The target is a DUF4189 domain-containing protein from Pseudomonadota, possibly just one domain of it.

Target sequence: METRWGAIATDKESGKVGIFGDMTTRRKAETGAIAQCQRKGGADCKLQLTYYNQCGVLAWGSGKMSTASAPTLEEASELALNECERVGKDCEIFFSDCSYAKKVR

Starting nanobody (VHH), numbered sequentially along the chain: QVQLQESGGGLVQAGDSLRLSCAASGRTSRIHLMGWFRQAPGKEREFVAGINVKDGSTHYADFVKGRFTISRDNVKNTVYLQMNSLKPEDTAVYYCAASLARFGSFEPRMMEYWGQGTQVTVSS

A model of the two together, with the target as the first chain:
């Protein structure tokens, strides 16, 4: 089994998000997420979450943006929504990804 | 929590039609995307057709070439896949899937809930 990486980057001021998964290295996932956030127009994109062989999500509501990772999307979504709703309102999942290990050839 | 239940699979002959149904139950109000995927023996699960349940937009894989149509009954929280002009290469297990992600895509790794699958077999 070969590890797969994912990452989420955000520009909190503009609300732009990059999510980049299923990468063979941490660096590829992190740089890809930042690059995607920048291509969408983010001026100050920063890493919020890096995960491997798991799922990552971004939740967003009024006044709060949160990320979480977990073995399943359902678990990650629950964690992110709970954190988002501690302070914010009307939280939804905006982005999600699973980057699970893959069988090598 | 969301549960998805597929129905309508079976054995048919080339040229026949089949209609698959996927009923969503549970906390369905957070669902943004629903779609159909398929997996043939020895192949990876692949996207077939999808619908954004908030705006009604539809998306199809290139191999569909107008043979399949996805639709939704908002009252029943049910998505349908009408499959016409079936070919032996359409033989696969067909899965219904749903995503909570508002800006998600129809990638298997981004689908949060999955049904158990329904077998479609198309004989020559």
């Amino acid at each position: 089994m070969e590890t797969r990486w994912g990452a989420i980057a955000t520009d909190k001021e503009s609300g732009k998000v990059g999510i980049f998964g299923d990468m063979t290295t941490r660096r590829k996932a992190e740089t890809g997420a930042i690059a995607q956030c920048q291509r969408k127009g983010g001026a100050d994109c920063k890493l919020q979450l890096t995960y491997y062989n798991q799922c990552g999500v971004l939740a967003w509501g009024s006044g709060k943006m949160s990320t979480a990772s977990a073995p399943t999307l359902e678990e990650a979504s629950e964690l992110a929504l709970n954190e988002c709703e501690r302070v914010g309102k009307d939280c939804e999942i905006f982005f999600s990804d699973c980057s699970y290990a893959k069988k090598v050839r | 929590q969301v549960q998805l239940q597929e129905s309508g699979g079976g054995l048919v002959q080339a040229g026949d039609s089949l209609r698959l149904s996927c009923a969503a139950s549970g906390r369905t109000s957070r669902i943004h995307l629903m779609g159909w995927f398929r997996q043939a023996p020895g192949k990876e699960r692949e996207f077939v057709a999808g619908i954004n349940v908030k705006d009604g937009s539809t998306h199809y894989a290139d191999f569909v070439k107008g043979r399949f149509t996805i639709s939704r009954d908002n009252v029943k929280n049910t998505v349908y896949l009408q499959m016409n002009s079936l070919k032996p290469e359409d033989t696969a297990v067909y899965y219904c899937a749903a995503s909570l992600a508002r800006f998600g895509s129809f990638e298997p790794r981004m689908m949060e809930y999955w049904g158990q699958g329904t077998q479609v077999t198309v004989s020559s």

None of these binders has been made or assayed, so every structure and every effect on binding is a prediction.

## Variant 1: p.Arg102Phe and p.Arg109Tyr

Both edits lie in the binder's CDR3. Arg102 makes a backbone hydrogen bond with target Ile93 and rests against target Phe94. Arg109 forms a salt bridge with target Asp97, and meets target Cys98 through both packing and a backbone hydrogen bond.

Predicted affinity is far lower than for the starting design, which remains the running best. The variant cannot be placed reliably on the target. Two flexible cations have become rigid aromatics, and either swap could be responsible.

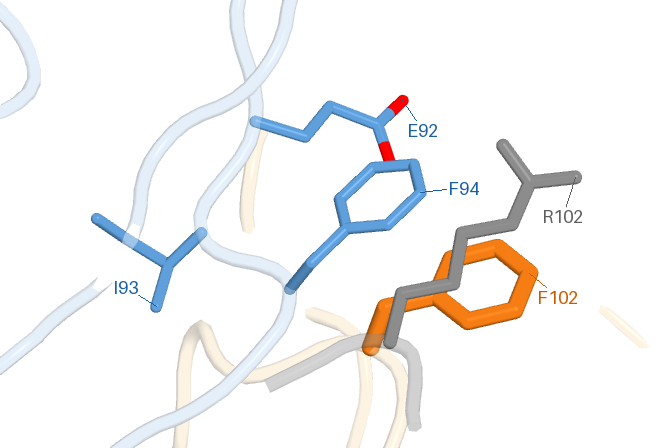
The p.Arg102Phe edit beside target Glu92, Ile93 and Phe94, with the old side chain gray, the new one orange and target residues blue. Throughout, dashed lines are the polar contacts of just the one model drawn; the description keeps to bonds found in a majority of the models.

## Variant 2: p.Ala101Pro and p.Arg109His

Binder Ala101, in CDR3, sits against Phe95 on a target strand. It changes together with Arg109, the partner of target Asp97 and Cys98.

Computed binding goes down sharply, and no dependable binding position emerges. Proline restricts the backbone, while histidine is shorter than arginine and mostly uncharged. This pair cannot separate the two effects.

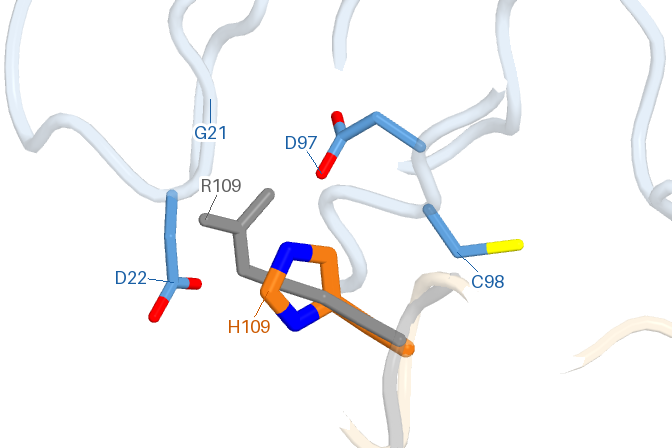
The p.Arg109His edit near target Gly21, Asp22, Asp97 and Cys98, with the variant laid onto the earlier design's pose.

## Variant 3: p.Arg109Met

This edit keeps a long, flexible side chain at binder position 109 but removes the charge that pairs with target Asp97.

The edit is predicted to be harmless, though with no gain, so the running best stands. Met109 still lies against target Cys98, without the salt bridge or backbone bond. Binder His32 gains contact with target Glu92, while binder Ala101 and Met110 lose their contacts with target Phe95 and Ser96. The charge at 109 appears dispensable.

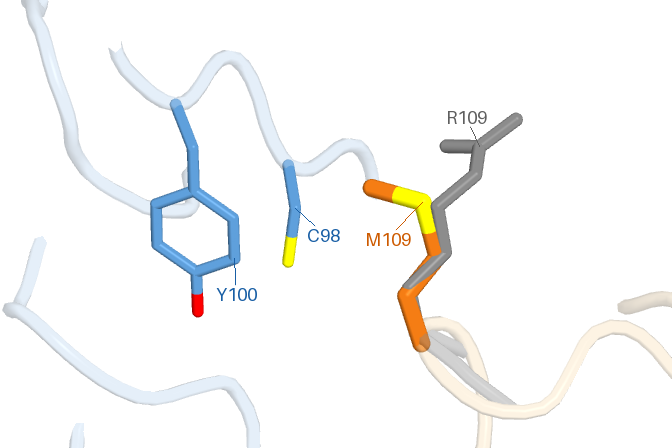
The p.Arg109Met edit near target Cys98 and Tyr100, with the old binder laid onto the new pose.

## Variant 4: p.Phe103Leu

Binder Phe103, in CDR3, lies against target Phe94 and Phe95 and makes a backbone hydrogen bond with Phe94. Leucine is also hydrophobic, but smaller and without a ring.

Predicted affinity is essentially unchanged, and the edit is not kept. Leu103 retains both interactions with Phe94 and trades Phe95 for target Val17, while binder Arg109 gains contact with target Asp22. One hydrophobic contact seems to make up for another.

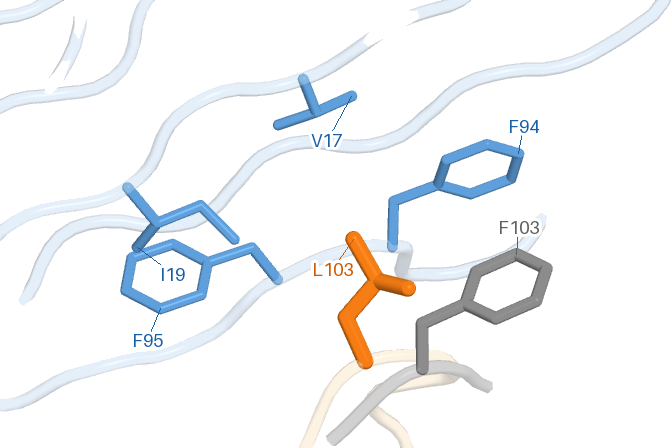
The p.Phe103Leu edit among target Val17, Ile19, Phe94 and Phe95.

## Variant 5: p.Ala101Pro

Binder Ala101, whose small side chain touches target Phe95, now changes alone.

This variant is a much poorer predicted binder, with no trustworthy placement. Proline alone could therefore account for variant 2. Its ring removes the backbone NH and limits backbone angles, probably disturbing the stretch where binder residues 102 and 103 hydrogen-bond to the target strand.

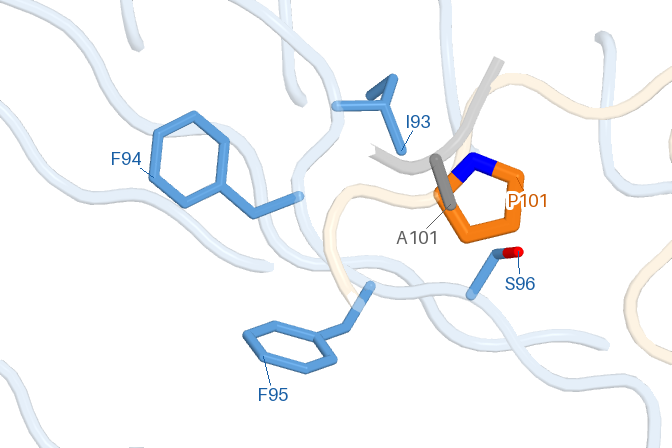
The p.Ala101Pro edit near target Ile93, Phe94, Phe95 and Ser96, with the variant laid onto the earlier design's pose.

## Variant 6: p.Leu100Val

Binder Leu100, in CDR3, makes a hydrophobic contact with target Ile93. Valine is one carbon shorter and branches closer to the backbone.

The variant is predicted to bind more weakly, and the starting design is still the running best. The modelled placement is uncertain, so any explanation is tentative: valine may lack the reach to cover Ile93.

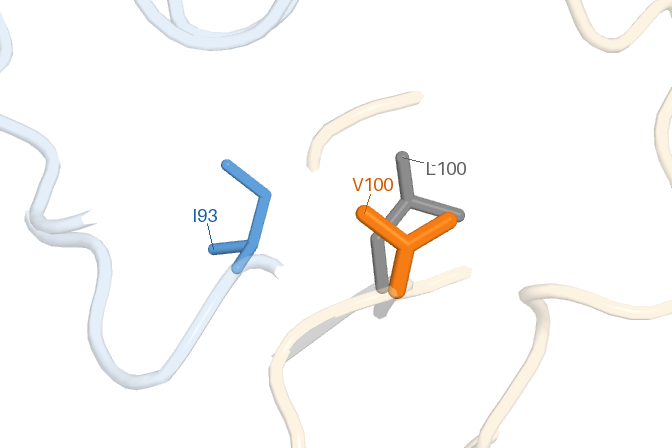
The p.Leu100Val edit next to target Ile93.

## Variant 7: p.Arg102Lys and p.Met110Glu

Binder Arg102 touches target Phe94 and bonds to the backbone of target Ile93. Binder Met110, further along CDR3, hydrogen-bonds through its backbone to target Ser96.

Predicted affinity is far higher, and both edits enter the new running best. Lys102 keeps the arginine's contacts and adds a salt bridge with target Glu92, while Glu110 preserves the bond to Ser96. The new ion pair is a plausible source of the gain, but neither edit is tested separately.

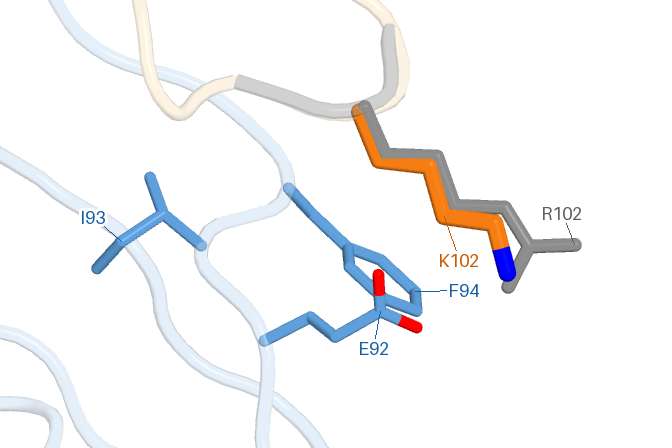
The p.Arg102Lys edit beside target Glu92, Ile93 and Phe94.

## Variant 8: p.Arg109Trp

In the new running best, binder Arg109 still engages target Asp97 and Cys98. Tryptophan puts a large, rigid double ring in its place.

Computed binding drops steeply. Trp109 only grazes target Leu73, Asp97 and Cys98. Binder Glu110 loses its bond to target Ser96, although binder His32 gains contact with target Glu92. Since uncharged methionine was tolerated in the starting design, shape is a likelier cause than lost charge.

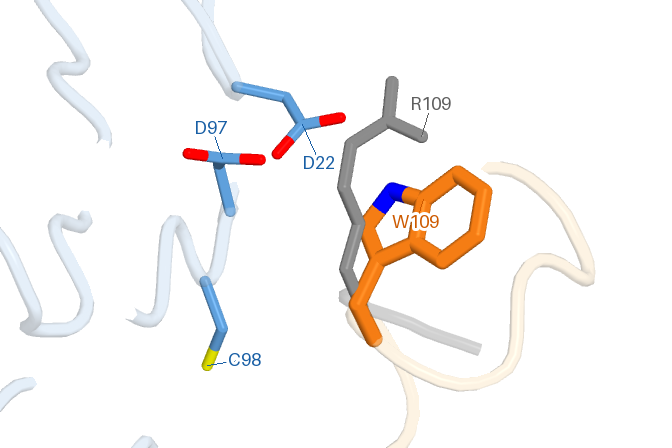
The p.Arg109Trp edit near target Asp22, Asp97 and Cys98.

## Variant 9: p.Arg109Tyr

Tyrosine, with a single ring and a hydroxyl, replaces binder Arg109 and the charge it offers target Asp97.

The edit is predicted to be very harmful, and the complex has no well-defined arrangement. Aromatic rings seem to fit poorly beside target Cys98. This edit may also have been enough to cause the loss in variant 1.

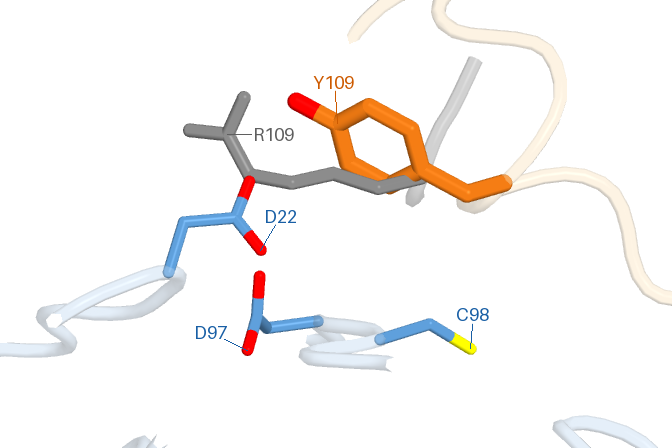
The p.Arg109Tyr edit near target Asp22, Asp97 and Cys98.

## Variant 10: p.Arg30Lys and p.Ala101Gly

Binder Arg30, in CDR1, lies against Leu81 and forms a salt bridge with Glu85, both on a target helix. It also hydrogen-bonds to the backbone of target Cys91. Binder Ala101 touches target Phe95.

Together the edits give a far poorer predicted binder. Lys30 keeps both polar interactions but loses Leu81, and Gly101 leaves Phe95 and merely brushes target Ile93. Reduced packing or a looser CDR3 backbone could be the cause, and the two edits cannot be disentangled.

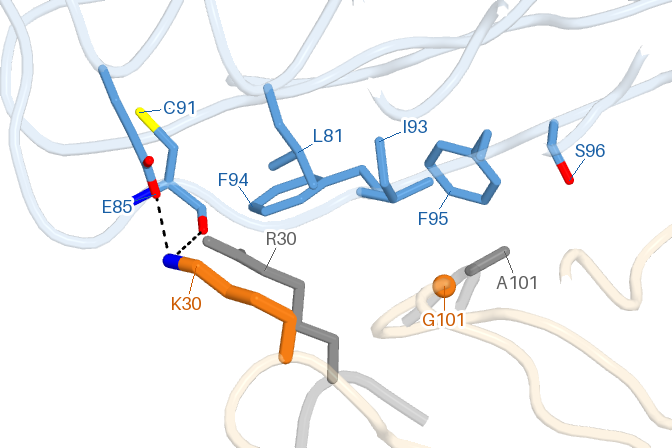
The p.Arg30Lys and p.Ala101Gly edits with target Leu81, Glu85, Cys91 and the strand from Ile93 to Ser96.

## Variant 11: p.Glu110His and p.Met111Val

Binder Glu110 makes a backbone hydrogen bond to target Ser96. Its CDR3 neighbor Met111 has only marginal contact with target Leu73.

Predicted affinity is lower, so variant 7 remains the running best. His110 bonds to the backbone of Ser96 and leans on target Asp97, while Val111 stays marginal. Binder Glu112 gains a hydrogen bond to Ser96 but loses contact with target Glu74. These mixed changes do not explain the decline or assign it to either edit.

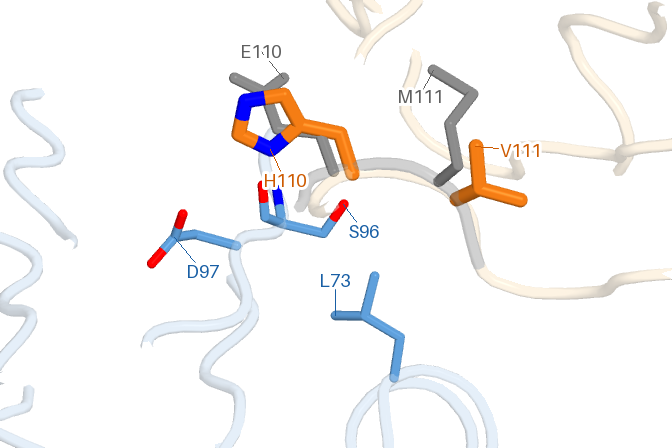
The p.Glu110His and p.Met111Val edits near target Leu73, Ser96 and Asp97.

## Variant 12: p.Arg30Leu and p.Tyr113Gly

Binder Arg30 reaches target Leu81, Glu85 and Cys91. Binder Tyr113, at the end of CDR3, rests against Glu74 on the target helix.

This pair is predicted to bind much more weakly. Neither Leu30 nor Gly113 holds a consistent contact with the target. The binder loses two points of support along the helix, and either loss may matter.

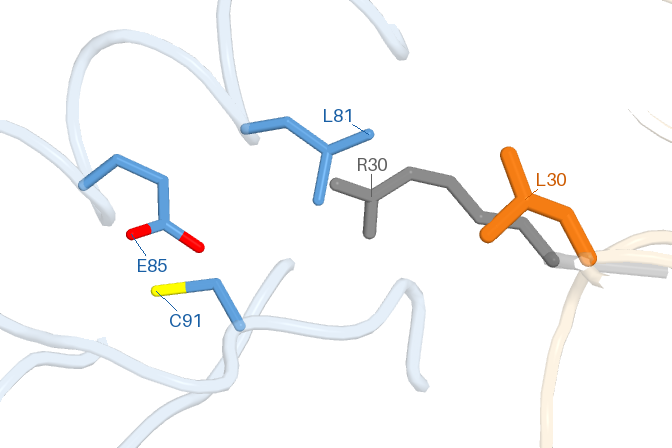
The p.Arg30Leu edit near target Leu81, Glu85 and Cys91.

## Variant 13: p.Arg30Leu

Here Tyr113 is retained, and the only binder residue to change is Arg30, with its contacts to target Leu81, Glu85 and Cys91.

Computed binding again goes down by a large margin. Leu30 makes only a glancing contact with Leu81 and can form neither polar interaction. Binder Glu112 also loses contact with target Glu74. Position 30 appears to need reach and positive charge, and the separate cost of Gly113 remains unknown.

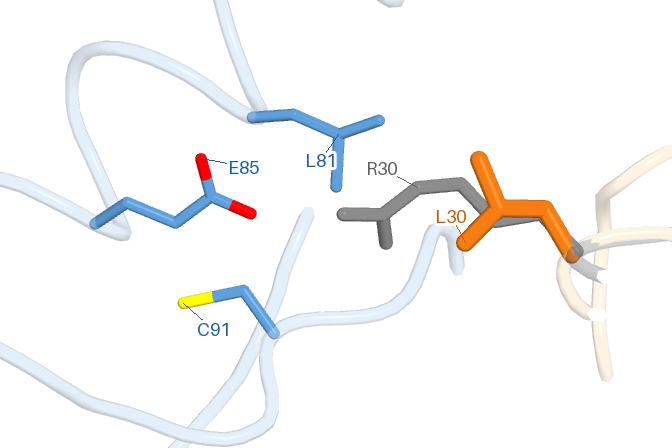
The p.Arg30Leu edit, made alone, beside target Leu81, Glu85 and Cys91.

## Variant 14: p.Arg109Leu

A branched aliphatic side chain replaces binder Arg109, the partner of target Asp97 and Cys98.

The result is a poorer predicted binder, though the loss is smaller than with tryptophan or tyrosine. Leu109 nestles against target Cys98 and Tyr100, without the salt bridge or backbone bond. Methionine lost those too at no evident cost, albeit in the starting design, so the site may prefer a long, unbranched chain.

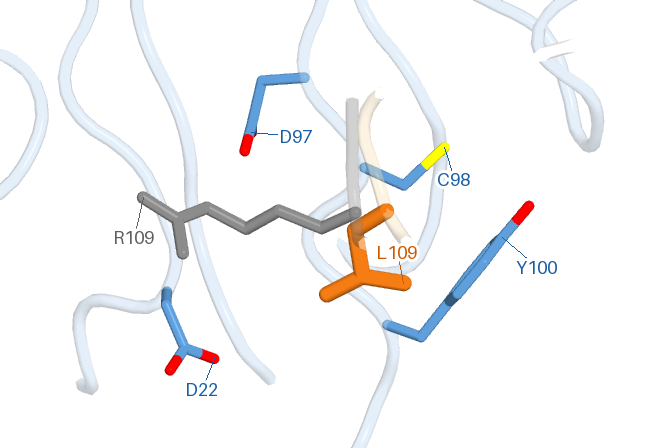
The p.Arg109Leu edit among target Asp22, Asp97, Cys98 and Tyr100.

## Variant 15: p.Glu110Leu

Binder Glu110, which bonds to target Ser96 through its backbone, exchanges its acidic side chain for a hydrophobic one.

Computed binding stays about level, and the edit is not kept. Leu110 touches target Asp97 instead, and binder His32 meets target Glu92. Binder Arg30 and Arg109 lose their hydrogen bonds to target Cys91 and Cys98, and binder Ala101 leaves target Phe95. The charge at 110 seems unnecessary, which indirectly supports Lys102 as the main contributor in variant 7.

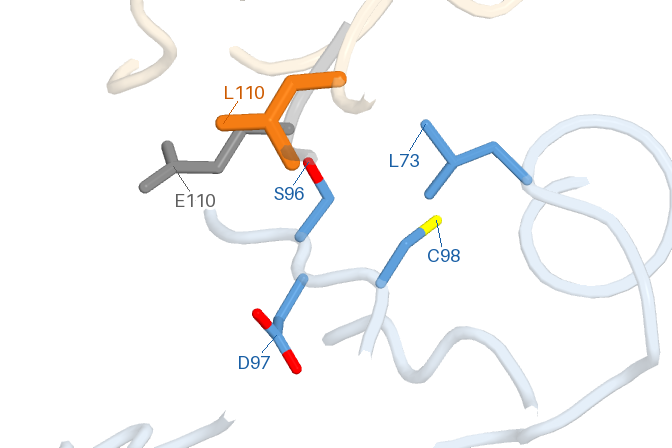
The p.Glu110Leu edit near target Leu73, Ser96, Asp97 and Cys98.

## Variant 16: p.Ala101Pro and p.Tyr113Arg

Binder Ala101 touches target Phe95. Binder Tyr113 lies against target Glu74, an acidic residue with which arginine could in principle pair.

Predicted affinity is far lower, and no reliable complex is modelled. Pro101 had the same effect alone in the starting design, so this variant says little about Arg113.

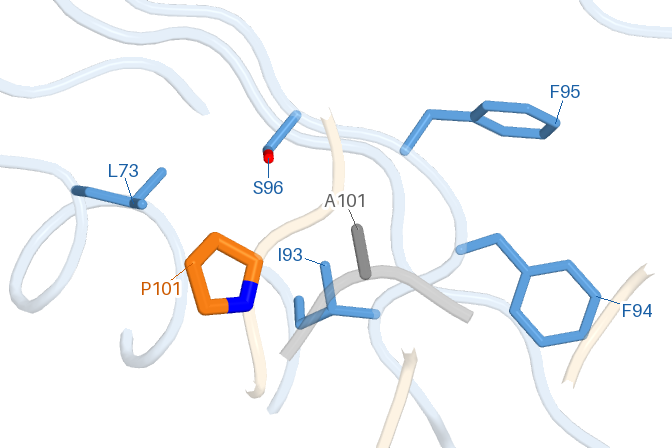
The p.Ala101Pro edit near target Leu73, Ile93, Phe94, Phe95 and Ser96.

## Variant 17: p.Phe103Tyr

This edit adds a hydroxyl to binder Phe103, which lies against target Phe94 and Phe95 and bonds to the backbone of Phe94.

The variant is predicted to bind more tightly and becomes the running best, carrying Lys102, Tyr103 and Glu110. Tyr103 makes the same contacts as phenylalanine, so they do not explain the gain. The hydroxyl might suit a ring edge that is partly exposed to water.

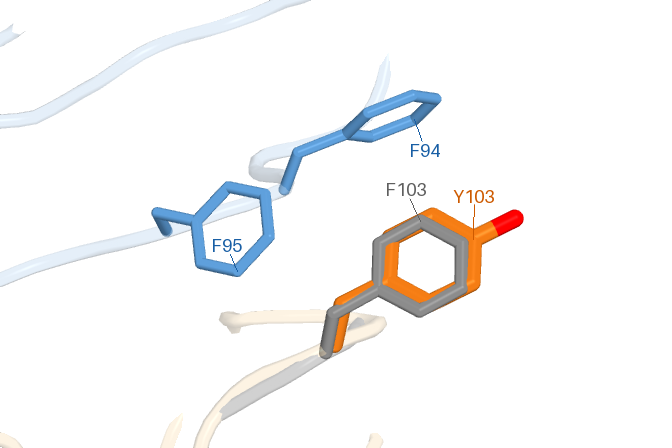
The p.Phe103Tyr edit against target Phe94 and Phe95.

## Variant 18: p.Glu110Pro

Proline replaces binder Glu110, whose contact with the target is a backbone hydrogen bond to Ser96.

The edit is predicted to be helpful, and Pro110 joins Lys102 and Tyr103 in the running best. The hydrogen bond disappears, but the ring fits against target Leu73, Ser96, Asp97 and Cys98. Binder Glu112 gains packing against target Ser77. Meanwhile, binder Arg109 loses its salt bridge and backbone bond, and binder Arg30 loses its bond to target Cys91. Broader packing, perhaps with a stiffer loop, seems to outweigh these losses.

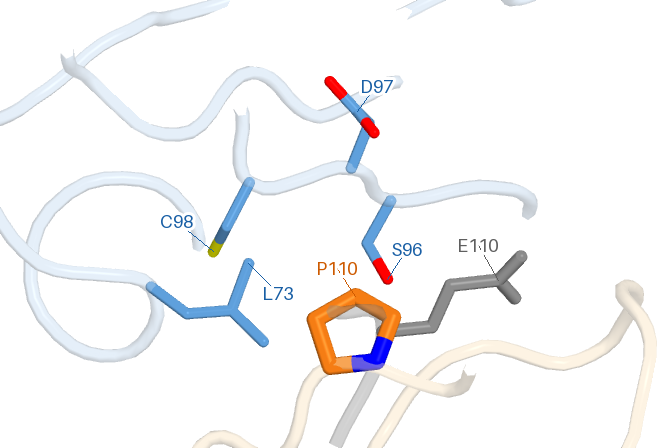
The p.Glu110Pro edit among target Leu73, Ser96, Asp97 and Cys98.

## Variant 19: p.Glu112Ala

Binder Glu112, in CDR3, lies along target Leu73, Glu74 and Ser77 and hydrogen-bonds to Ser77. Alanine cuts it back to a methyl group.

Computed binding falls heavily, and the running best is unchanged. Ala112 retains only Leu73, and binder Pro110 loses contact with target Leu73, Ser96 and Asp97. Binder Gln1 gains a bond to target Glu74, and binder Arg109 reaches target Asp22 and Asp97, but these do not compensate. Glu112 probably both grips the helix and helps seat the neighboring loop.

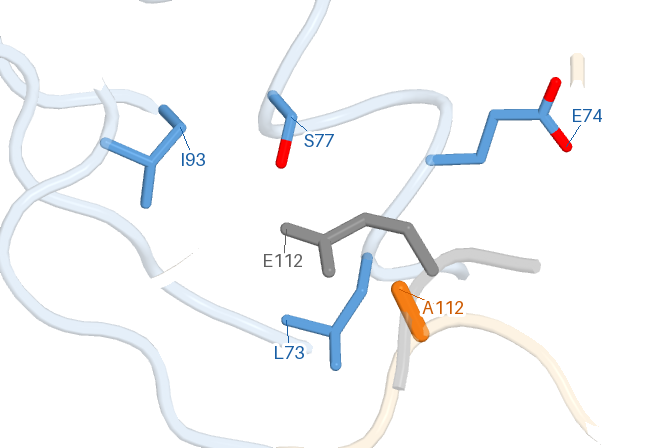
The p.Glu112Ala edit near target Leu73, Glu74, Ser77 and Ile93.

## What the predictions favor

The best design overall is variant 18, carrying p.Arg102Lys, p.Phe103Tyr and p.Met110Pro relative to the start. Its predicted affinity is far higher than the starting design's, and its interface is modelled with confidence.

Final sequence: QVQLQESGGGLVQAGDSLRLSCAASGRTSRIHLMGWFRQAPGKEREFVAGINVKDGSTHYADFVKGRFTISRDNVKNTVYLQMNSLKPEDTAVYYCAASLAKYGSFEPRPMEYWGQGTQVTVSS

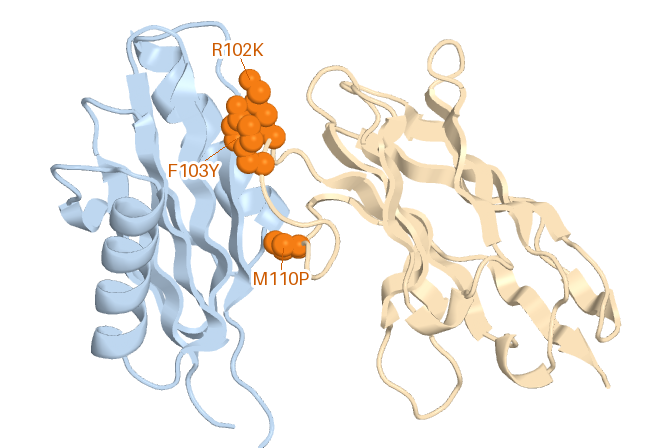
The final complex, with the target pale blue, the binder pale orange and the side chains that differ from the start as orange spheres.

The predictions favor a CDR3 that runs alongside the target strand from Glu92 to Cys98, with backbone hydrogen bonds from binder positions 102 and 103. Leucine at 100 covers target Ile93, and alanine suits 101. Lysine at 102 pairs with target Glu92, which also hydrogen-bonds to binder His32 in the final design. Position 103 takes a hydrophobic side chain against target Phe94 and Phe95, with tyrosine the best of those tried.

On the target helix, the predictions favor arginine at binder position 30, against Leu81 and Glu85, and glutamate at 112, against Leu73, Glu74 and Ser77. Proline at 110 touches both helix and strand. Binder Tyr113 covers target Glu74, though its importance is never isolated. Position 109 seems to need a long, flexible side chain more than a salt bridge.

The edits to avoid, on these predictions, are proline at 101, valine at 100, leucine at 30, alanine at 112, and tryptophan, tyrosine or leucine at 109. Lys30 with Gly101, and His110 with Val111, are disfavored as pairs.